# Substitutions in a minibinder against a putative antitoxin from Ekhidna

The target is a putative toxin-antitoxin system antitoxin component of the TIGR02293 family, from Ekhidna.

Target sequence: MKFYKIKEAKSDEVKEAVAAYGFTKDDMAGILGVSEKTYYNMMQKPTLGQEKSDRFHFIQQIFESGEEALGSKNSLSNWLKTPQPMLDGYVPLDMMRTITGSNRVLQILGRIKHGITA

Starting 90-residue minibinder: GFTPEQMKEIRGAIRYFIYMLRQARERGEDLKKIARILAKQLPEDYVREAIRVILEEAKKADPENKALFHLIARVFKELGLSDVEINEND

This is the structural model for those sequences.
């Protein structure tokens, strides 16, 4: 019997995402569901392990969808950091601290992406 | 001309504007007020090309979306951001 295994994310990929979108370490720690202390320790290792790699891959999917929808990393970064009326005034980056909020953010980005082509 | 990356940014902004206007319409908000806020977010260097893309998309859009494309294009002209002609029959 074999369990599904994912390709583990490298800690360098996480650091690159932080730099590319202008997040704080607290932002990234929050959306990975860890304290800043745990985040620091994770970044000392070459990979994140199965659970956090799975989470980071989902976060990357949101970033890729948002970049496609909004046209650039900078546009996505600004959108993620700004209170959004379509999210009842919540900041999307804060919503991404939960799985449910992350799914809602991804859904909204998908609707933006396809809203003018239906 | 604009690079492919800049064109993606322009098209992304337009997608965002139309989505916001559709949401505002569903909520019964003042569409022209929202359109003015949105139009001011676009860098002025991009405005002429954005209007051209907006009008091309309007030709392909269903009637409800076409009206929103024309609204945002009119707002760009009202703000003095471009001299591009707008044909609302297209």
């Amino acid at each position: 019997m074999k369990f599904y295994k994912i390709k583990e994310a490298k800690s360098d990929e996480v650091k690159e995402a932080v730099a590319a979108y202008g997040f704080t370490k607290d932002d990234m720690a929050g959306i990975l569901g860890v304290s800043e202390k745990t985040y620091y320790n994770m970044m000392q290792k070459p990979t994140l392990g199965q659970e956090k790699s799975d989470r980071f891959h989902f976060i990357q999917q949101i970033f890729e969808s948002g970049e496609e929808a909004l046209g650039s990393k900078n546009s996505l970064s600004n959108w993620l950091k700004t209170p959004q009326p379509m999210l009842d005034g919540y900041v999307p980056l804060d919503m991404m601290r939960t799985i449910t909020g992350s799914n809602r953010v991804l859904q909204i980005l998908g609707r933006i992406k396809h809203g003018i082509t239906a | 001309g604009f690079t492919p990356e800049q064109m993606k940014e322009i098209r992304g902004a337009i997608r965002y504007f139309i989505y916001m206007l559709r949401q505002a319409r569903e909520r019964g908000e003042d569409l022209k007020k929202i359109a003015r806020i949105l139009a001011k977010q676009l860098p002025e260097d991009y405005v002429r090309e954005a209007i051209r893309v907006i009008l091309e998309e309007a030709k392909k859009a269903d009637p409800e979306n076409k009206a929103l494309f024309h609204l945002i294009a009119r707002v760009f002209k009202e703000l003095g951001l471009s001299d591009v002609e707008i044909n609302e029959n297209d």

The site combines helices and loops of the target. Its helical residues Leu70, Trp79, Ile108, Ile112 and Ile116 offer nonpolar surface, while its loops supply Ser72, Pro85 and Met86. The starting binder meets them mainly through helix 1, with Phe69 reaching in from helix 4.

Each step makes one substitution in the current lead, the best design so far, which is initially the starting binder. All structures and outcomes described here are computational predictions, not measurements.

## Step 1: E9K

The E9K variant is predicted to bind less tightly than the current lead. The binder's Glu9, in helix 1, rests against the target's Ser72. Lysine reverses the charge beside this loop, and the variant has no reliable bound arrangement from which to read new contacts.

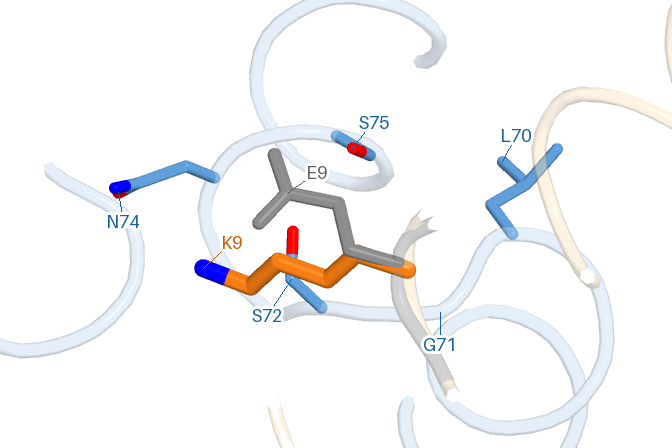
E9K laid onto the earlier design's pose, with the old side chain gray, the new one orange and target residues, including Ser72 and Ser75, blue. Throughout, dashed lines are the polar contacts of just the one model drawn; the text goes by what most predictions agree on, which may be fewer bonds.

## Step 2: Y16G

The binder with Y16G is expected to bind less avidly than the current lead. Its Tyr16, in helix 1, lies against the target's Leu70 and Trp79, whereas the glycine variant cannot be placed with confidence. Glycine removes the nonpolar side chain and tends to destabilize helices, and either effect could contribute.

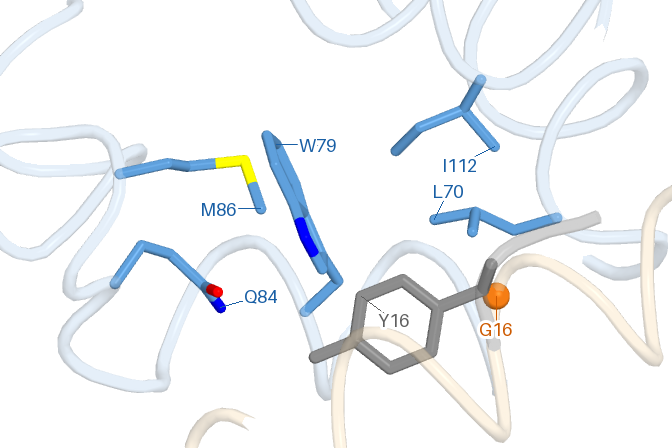
Y16G beside the target's Leu70, Trp79 and Gln84.

## Step 3: E5H

With E5H, the modelled binding is looser. The binder's Glu5, early in helix 1, only grazes the target's Gly71, yet histidine leaves the complex uncertain. So marginal a contact does not explain the loss.

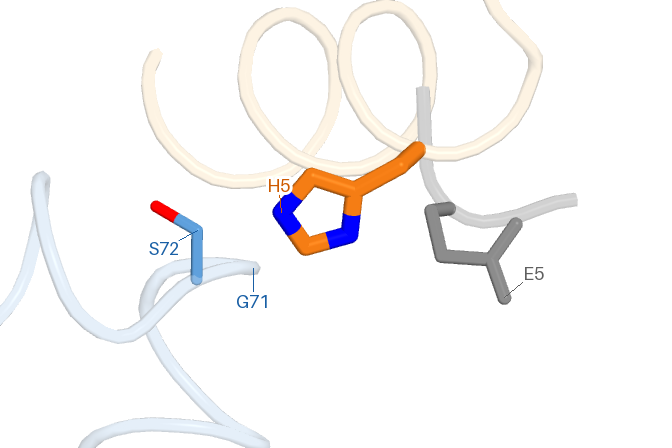
E5H near the target's Gly71 and Ser72.

## Step 4: R15Y

The R15Y variant's predicted affinity sinks below that of the current lead. From helix 1, the binder's Arg15 hydrogen-bonds to the backbone of the target's Glu68 and Ala69 and lies along Lys113 and Ile116. Tyrosine gives no dependable pose, plausibly because its rigid ring cannot reproduce arginine's array of hydrogen-bond donors.

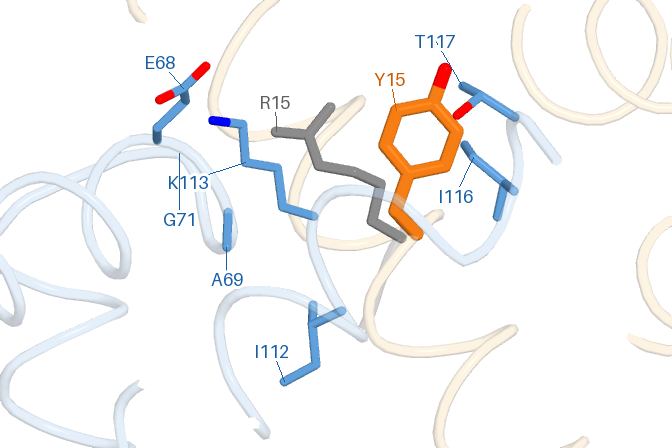
R15Y laid onto the earlier design's pose, near the target's Glu68, Ala69 and Ile116.

## Step 5: Y16R

Introducing Y16R decreases the computed affinity. The binder gives up the ring that covers the target's Leu70 and Trp79, and no convincing complex emerges. Arginine is large but charged, which suggests that this patch needs nonpolar character more than bulk alone.

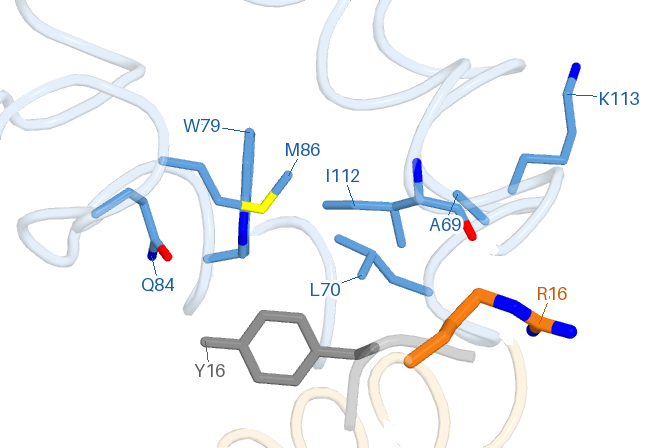
Y16R among the target's Leu70, Trp79 and Ile112.

## Step 6: E9Q

E9Q is predicted to leave the binder less able to bind. Glutamine has nearly the shape of the glutamate that meets the target's Ser72, yet the variant's placement is uncertain. Together with E9K, this points to a role for the negative charge.

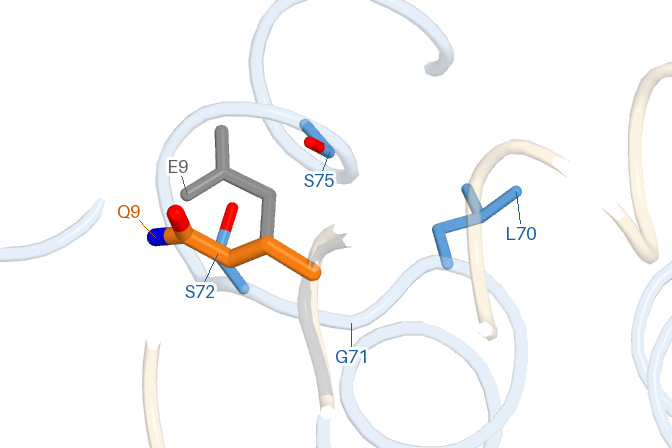
E9Q laid onto the earlier design's pose, beside the target's Ser72 and Ser75.

## Step 7: R15I

The R15I variant is computed to bind less tightly than the current lead, which is still the starting design. Isoleucine's side chain cannot donate the hydrogen bonds that arginine makes to the target's Glu68 and Ala69 backbone. Their loss may explain why no trustworthy pose results.

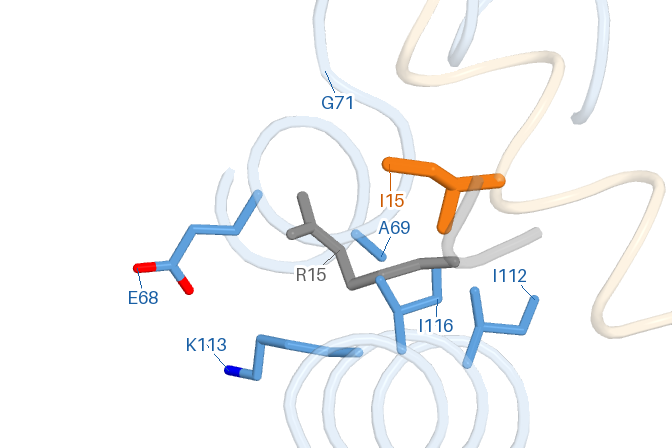
R15I near the target's Glu68, Ala69 and Lys113.

## Step 8: R11Y

The binder with R11Y is expected to bind far more avidly than the current lead. Its Arg11, in helix 1, has no persistent partner on the target, whereas Tyr11 settles against the target's Ile116. The binder's Ile18 also gains contact with the target's Gly115, and the binder's Glu57 with Ile116. An aromatic face probably covers this nonpolar helix end better than a mobile, charged side chain does. R11Y is carried forward.

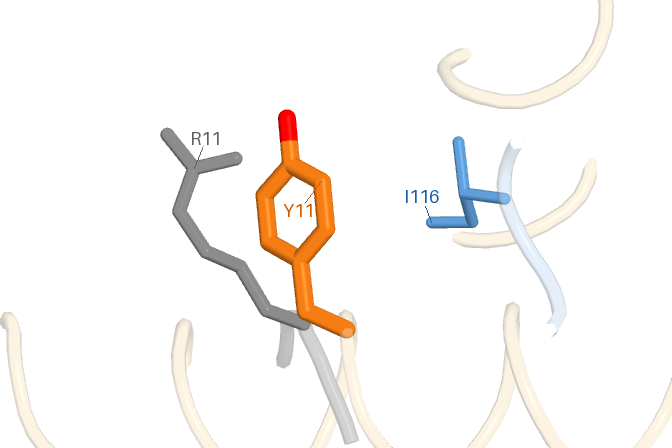
R11Y beside the target's Ile116.

## Step 9: E9D

With E9D, the modelled binding is about as tight as before. In the current lead, Glu9 both touches and hydrogen-bonds to the target's Ser72. The shorter Asp9 hydrogen-bonds to the target's Ser72 and Ser75, so either carboxylate appears to suit these serines. The lead keeps Glu9.

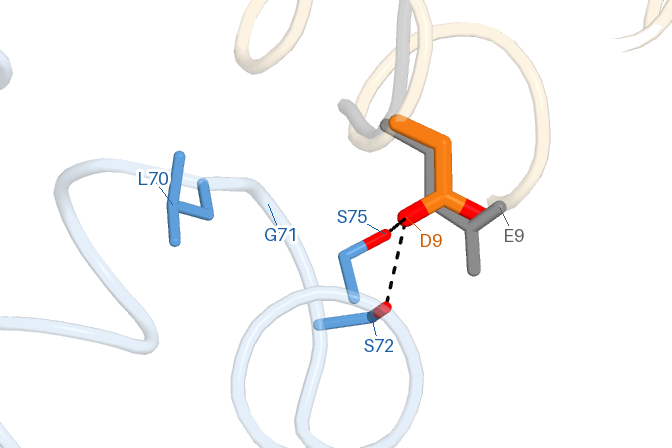
E9D beside the target's Ser72 and Ser75.

## Step 10: R15N

The R15N variant's predicted affinity falls far below that of the current lead. The binder's Asn15 touches the target's Ile112 and Gly115 and hydrogen-bonds to the backbone of Ile116, but arginine's bonds to Glu68 and Ala69 are gone. Asparagine seems too short to bridge these two parts of the target.

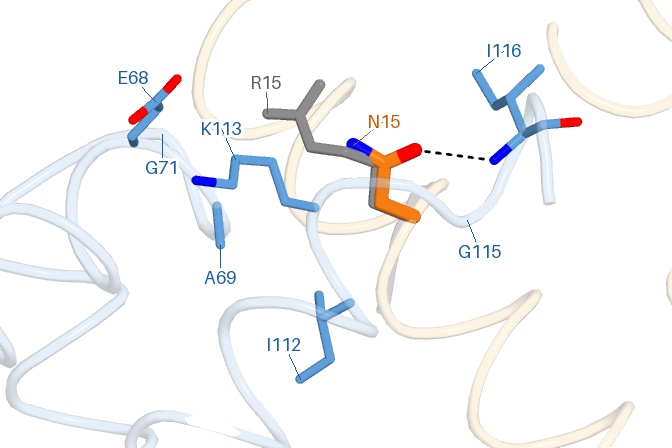
R15N among the target's Glu68, Ala69, Gly115 and Ile116.

## Step 11: E9L

Introducing E9L greatly decreases the computed affinity. Leucine's side chain cannot replace the hydrogen bond from the binder's Glu9 to the target's Ser72, and the bound arrangement becomes uncertain. A hydrocarbon appears poorly matched to this polar spot.

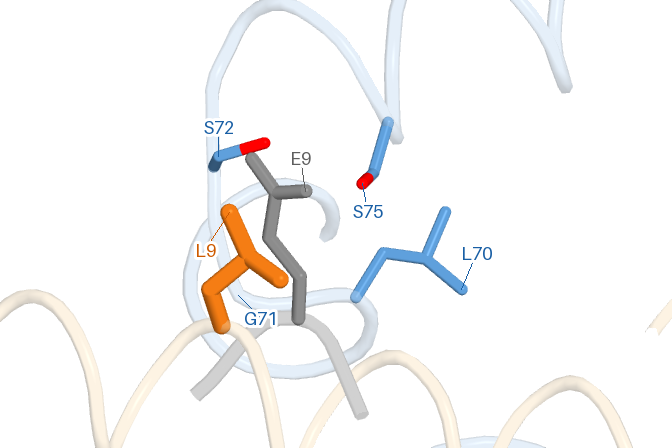
E9L near the target's Gly71, Ser72 and Ser75.

## Step 12: N65Y

N65Y is predicted to leave the binder much less able to bind. Its Asn65, in helix 4, only brushes the target's Thr117, and Tyr65 finds no lasting contact. Elsewhere, the binder's Tyr11 and Ile18 lose the target's Ile116 and Gly115, respectively, while its Tyr16 trades the target's Leu70 for Met86. The larger side chain may act indirectly, by shifting how helix 1 sits.

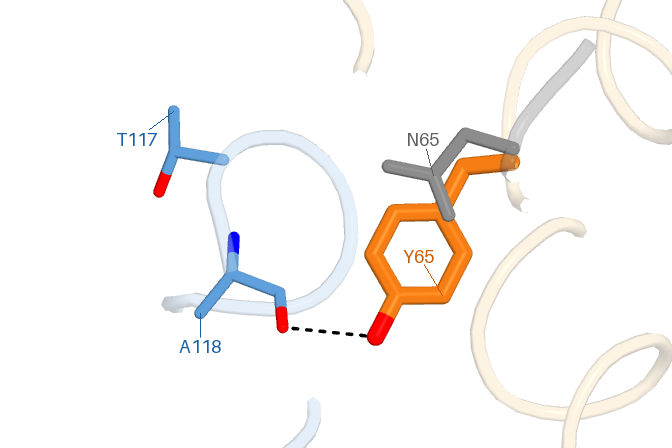
N65Y near the target's Thr117 and Ala118.

## Step 13: Y16L

The Y16L variant is predicted to bind more tightly than the current lead. The binder's Tyr16 contacts the target's Leu70, Trp79 and Ile112 and hydrogen-bonds to Trp79 and Gln84. Leu16 keeps only the packing against Trp79, and the binder's Ile18 loses the target's Gly115.

The contacts alone do not explain the gain. One reading, consistent with Y16G and Y16R, is that leucine supplies nonpolar bulk without the cost of burying a polar group. Y16L is carried forward, making the lead R11Y+Y16L.

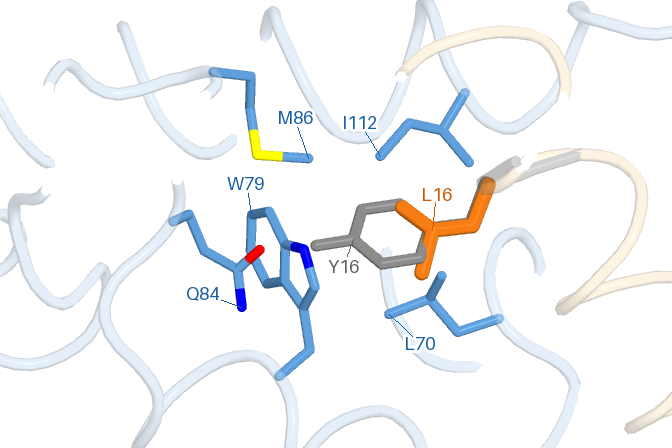
Y16L beside the target's Leu70, Trp79 and Gln84.

## Step 14: G12T

The binder with G12T is expected to bind far less avidly than the current lead. Its Gly12, in helix 1, lightly touches the target's Ala69, Leu70 and Gly71, and the threonine variant has no well-defined pose. Glycine probably permits a close approach that a branched side chain obstructs.

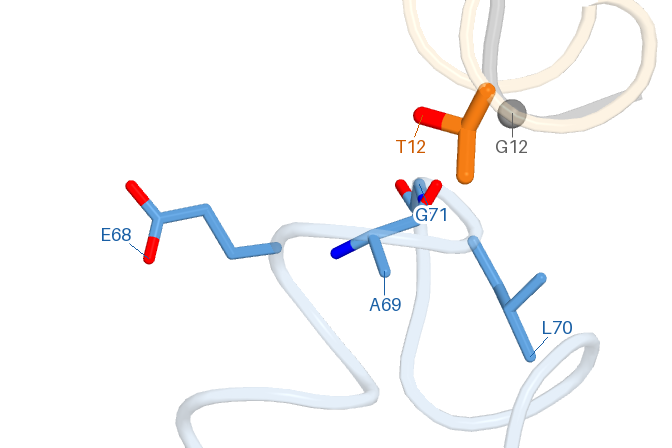
G12T laid onto the earlier design's pose, near the target's Ala69, Leu70 and Gly71.

## Step 15: M20S

With M20S, the modelled binding is much tighter. The binder's Met20, in helix 1, rests on the target's Pro85 and Met86, whereas Ser20 scarcely reaches Met86. The gains lie elsewhere: the binder's Arg27 forms a salt bridge with the target's Asp88, its Ile34 in helix 2 meets Pro85, and its Ile18 regains Gly115. The binder's Glu57, however, leaves the target's Ile116.

A smaller side chain may let the target's loop settle against both binder helices. M20S is carried forward, giving R11Y+Y16L+M20S.

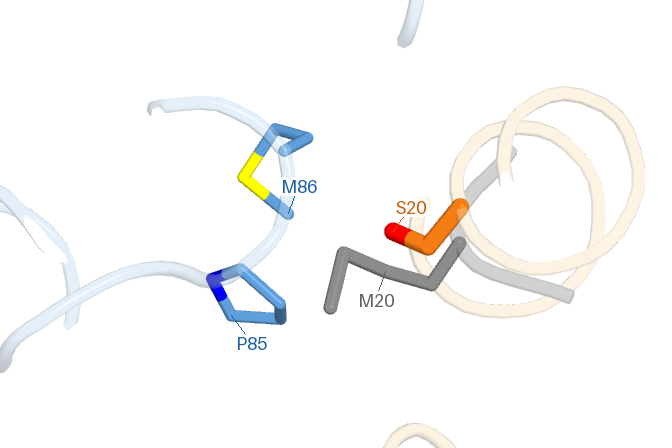
M20S beside the target's Pro85 and Met86.

## Step 16: R22L

The R22L variant's predicted affinity stays roughly level with that of the current lead. The binder's Arg22, in helix 1, hydrogen-bonds to the backbone of the target's Gly115. Leu22 makes no stable contact, and the binder's Ile18 also parts from Gly115. A new hydrogen bond from the binder's Gln23 to the target's Met86 backbone may compensate. The lead keeps Arg22.

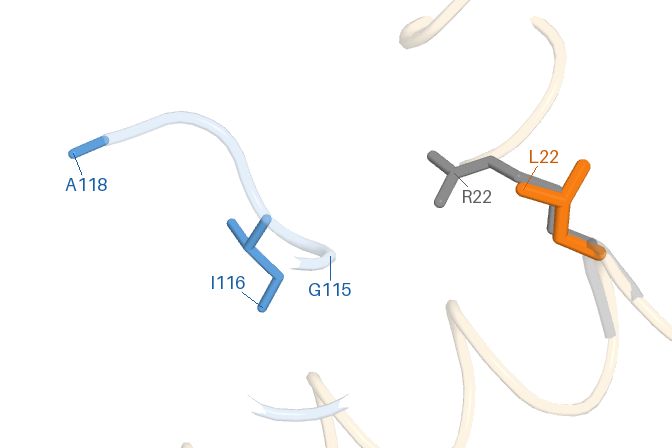
R22L near the target's Gly115, Ile116 and Ala118.

## Step 17: R15K

Introducing R15K decreases the computed affinity. Lysine preserves the charge, the packing against the target's Ile112, Lys113 and Ile116, and the bond to the Ala69 backbone, but loses the bond to Glu68. The binder's Leu16 gains the target's Met86, while its Gln41 loses a backbone hydrogen bond with the target's Asn78. Arginine's branched guanidinium group seems to matter beyond its charge.

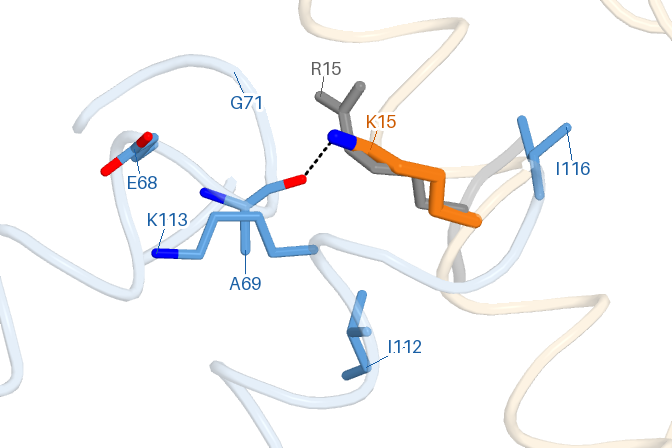
R15K among the target's Glu68, Ala69, Ile112 and Ile116.

## Step 18: I14A

I14A is predicted to leave the binder about as able to bind. Its Ile14, in helix 1, touches the target's Ile116, which Ala14 does not steadily reach, and its Arg22 loses the bond to the target's Gly115. In exchange, the binder's Glu57 and Phe69 meet Ile116, and its Gln23 bonds to the target's Met86 backbone. These shifts apparently balance, and the lead keeps Ile14.

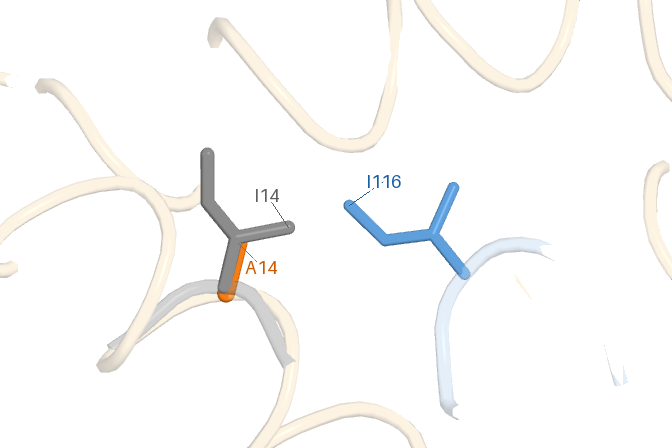
I14A beside the target's Ile116.

## Step 19: E9Y

The E9Y variant is computed to bind far less tightly than the current lead. The binder's hydrogen bond to the target's Ser72 disappears, and Tyr9 merely skims the target's Leu70, Gly71 and Ser75. The binder's Glu57 and Phe69 replace its Ile18 against the target's Ile116, while its Ile34 and Ile37 lose the target's Pro85. Exchanging the acid for a ring seems to unsettle distant parts of the interface.

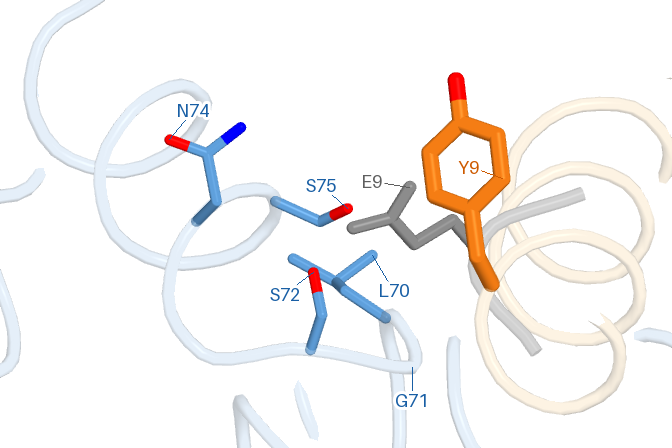
E9Y near the target's Leu70, Gly71, Ser72 and Ser75.

## The final design: R11Y+Y16L+M20S

The best design of the series is R11Y+Y16L+M20S. It has a confidently modelled interface and is predicted to bind far more tightly than the starting binder.

Final sequence: GFTPEQMKEIYGAIRLFIYSLRQARERGEDLKKIARILAKQLPEDYVREAIRVILEEAKKADPENKALFHLIARVFKELGLSDVEINEND

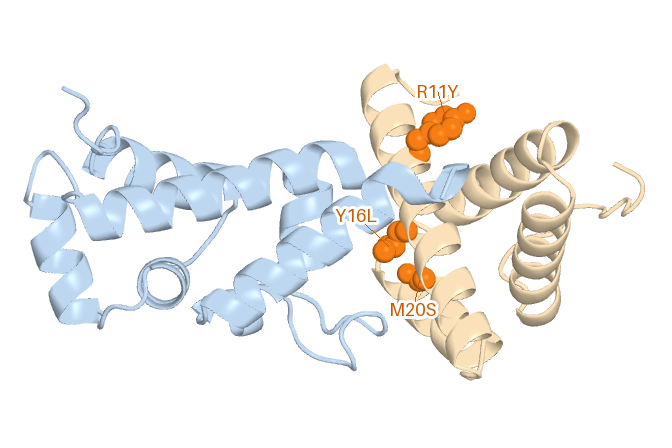
The whole final complex, with the target pale blue, the binder pale orange and the side chains of R11Y+Y16L+M20S as orange spheres.

## What this target wants from a binder

The predictions favor a binder whose helix 1 combines specific polar anchors with nonpolar packing. The anchors are an acid at position 9, glutamate or aspartate, facing the target's Ser72, and arginine at 15, reaching the target's Glu68 and Ala69 backbone. For packing, they favor tyrosine at 11 against the target's Ile116 and leucine at 16 against its Trp79. The binder's Ile18 and Tyr19 extend this surface, although neither is varied here.

Small residues are favored at two binder positions: glycine at 12 and serine at 20. With the latter, the binder's Arg27 pairs with the target's Asp88, and its Ile34 joins Ile37 and Leu38 of helix 2 around the target's Pro85. Binder positions 14 and 22 tolerate alanine and leucine, respectively.

The predictions disfavor neutral or positive residues at binder position 9, replacement of Arg15 even by lysine, glycine or arginine at 16, and histidine at 5. They also argue against the added bulk of threonine at 12 or tyrosine at 65, even though the original residues make only light contact with the target.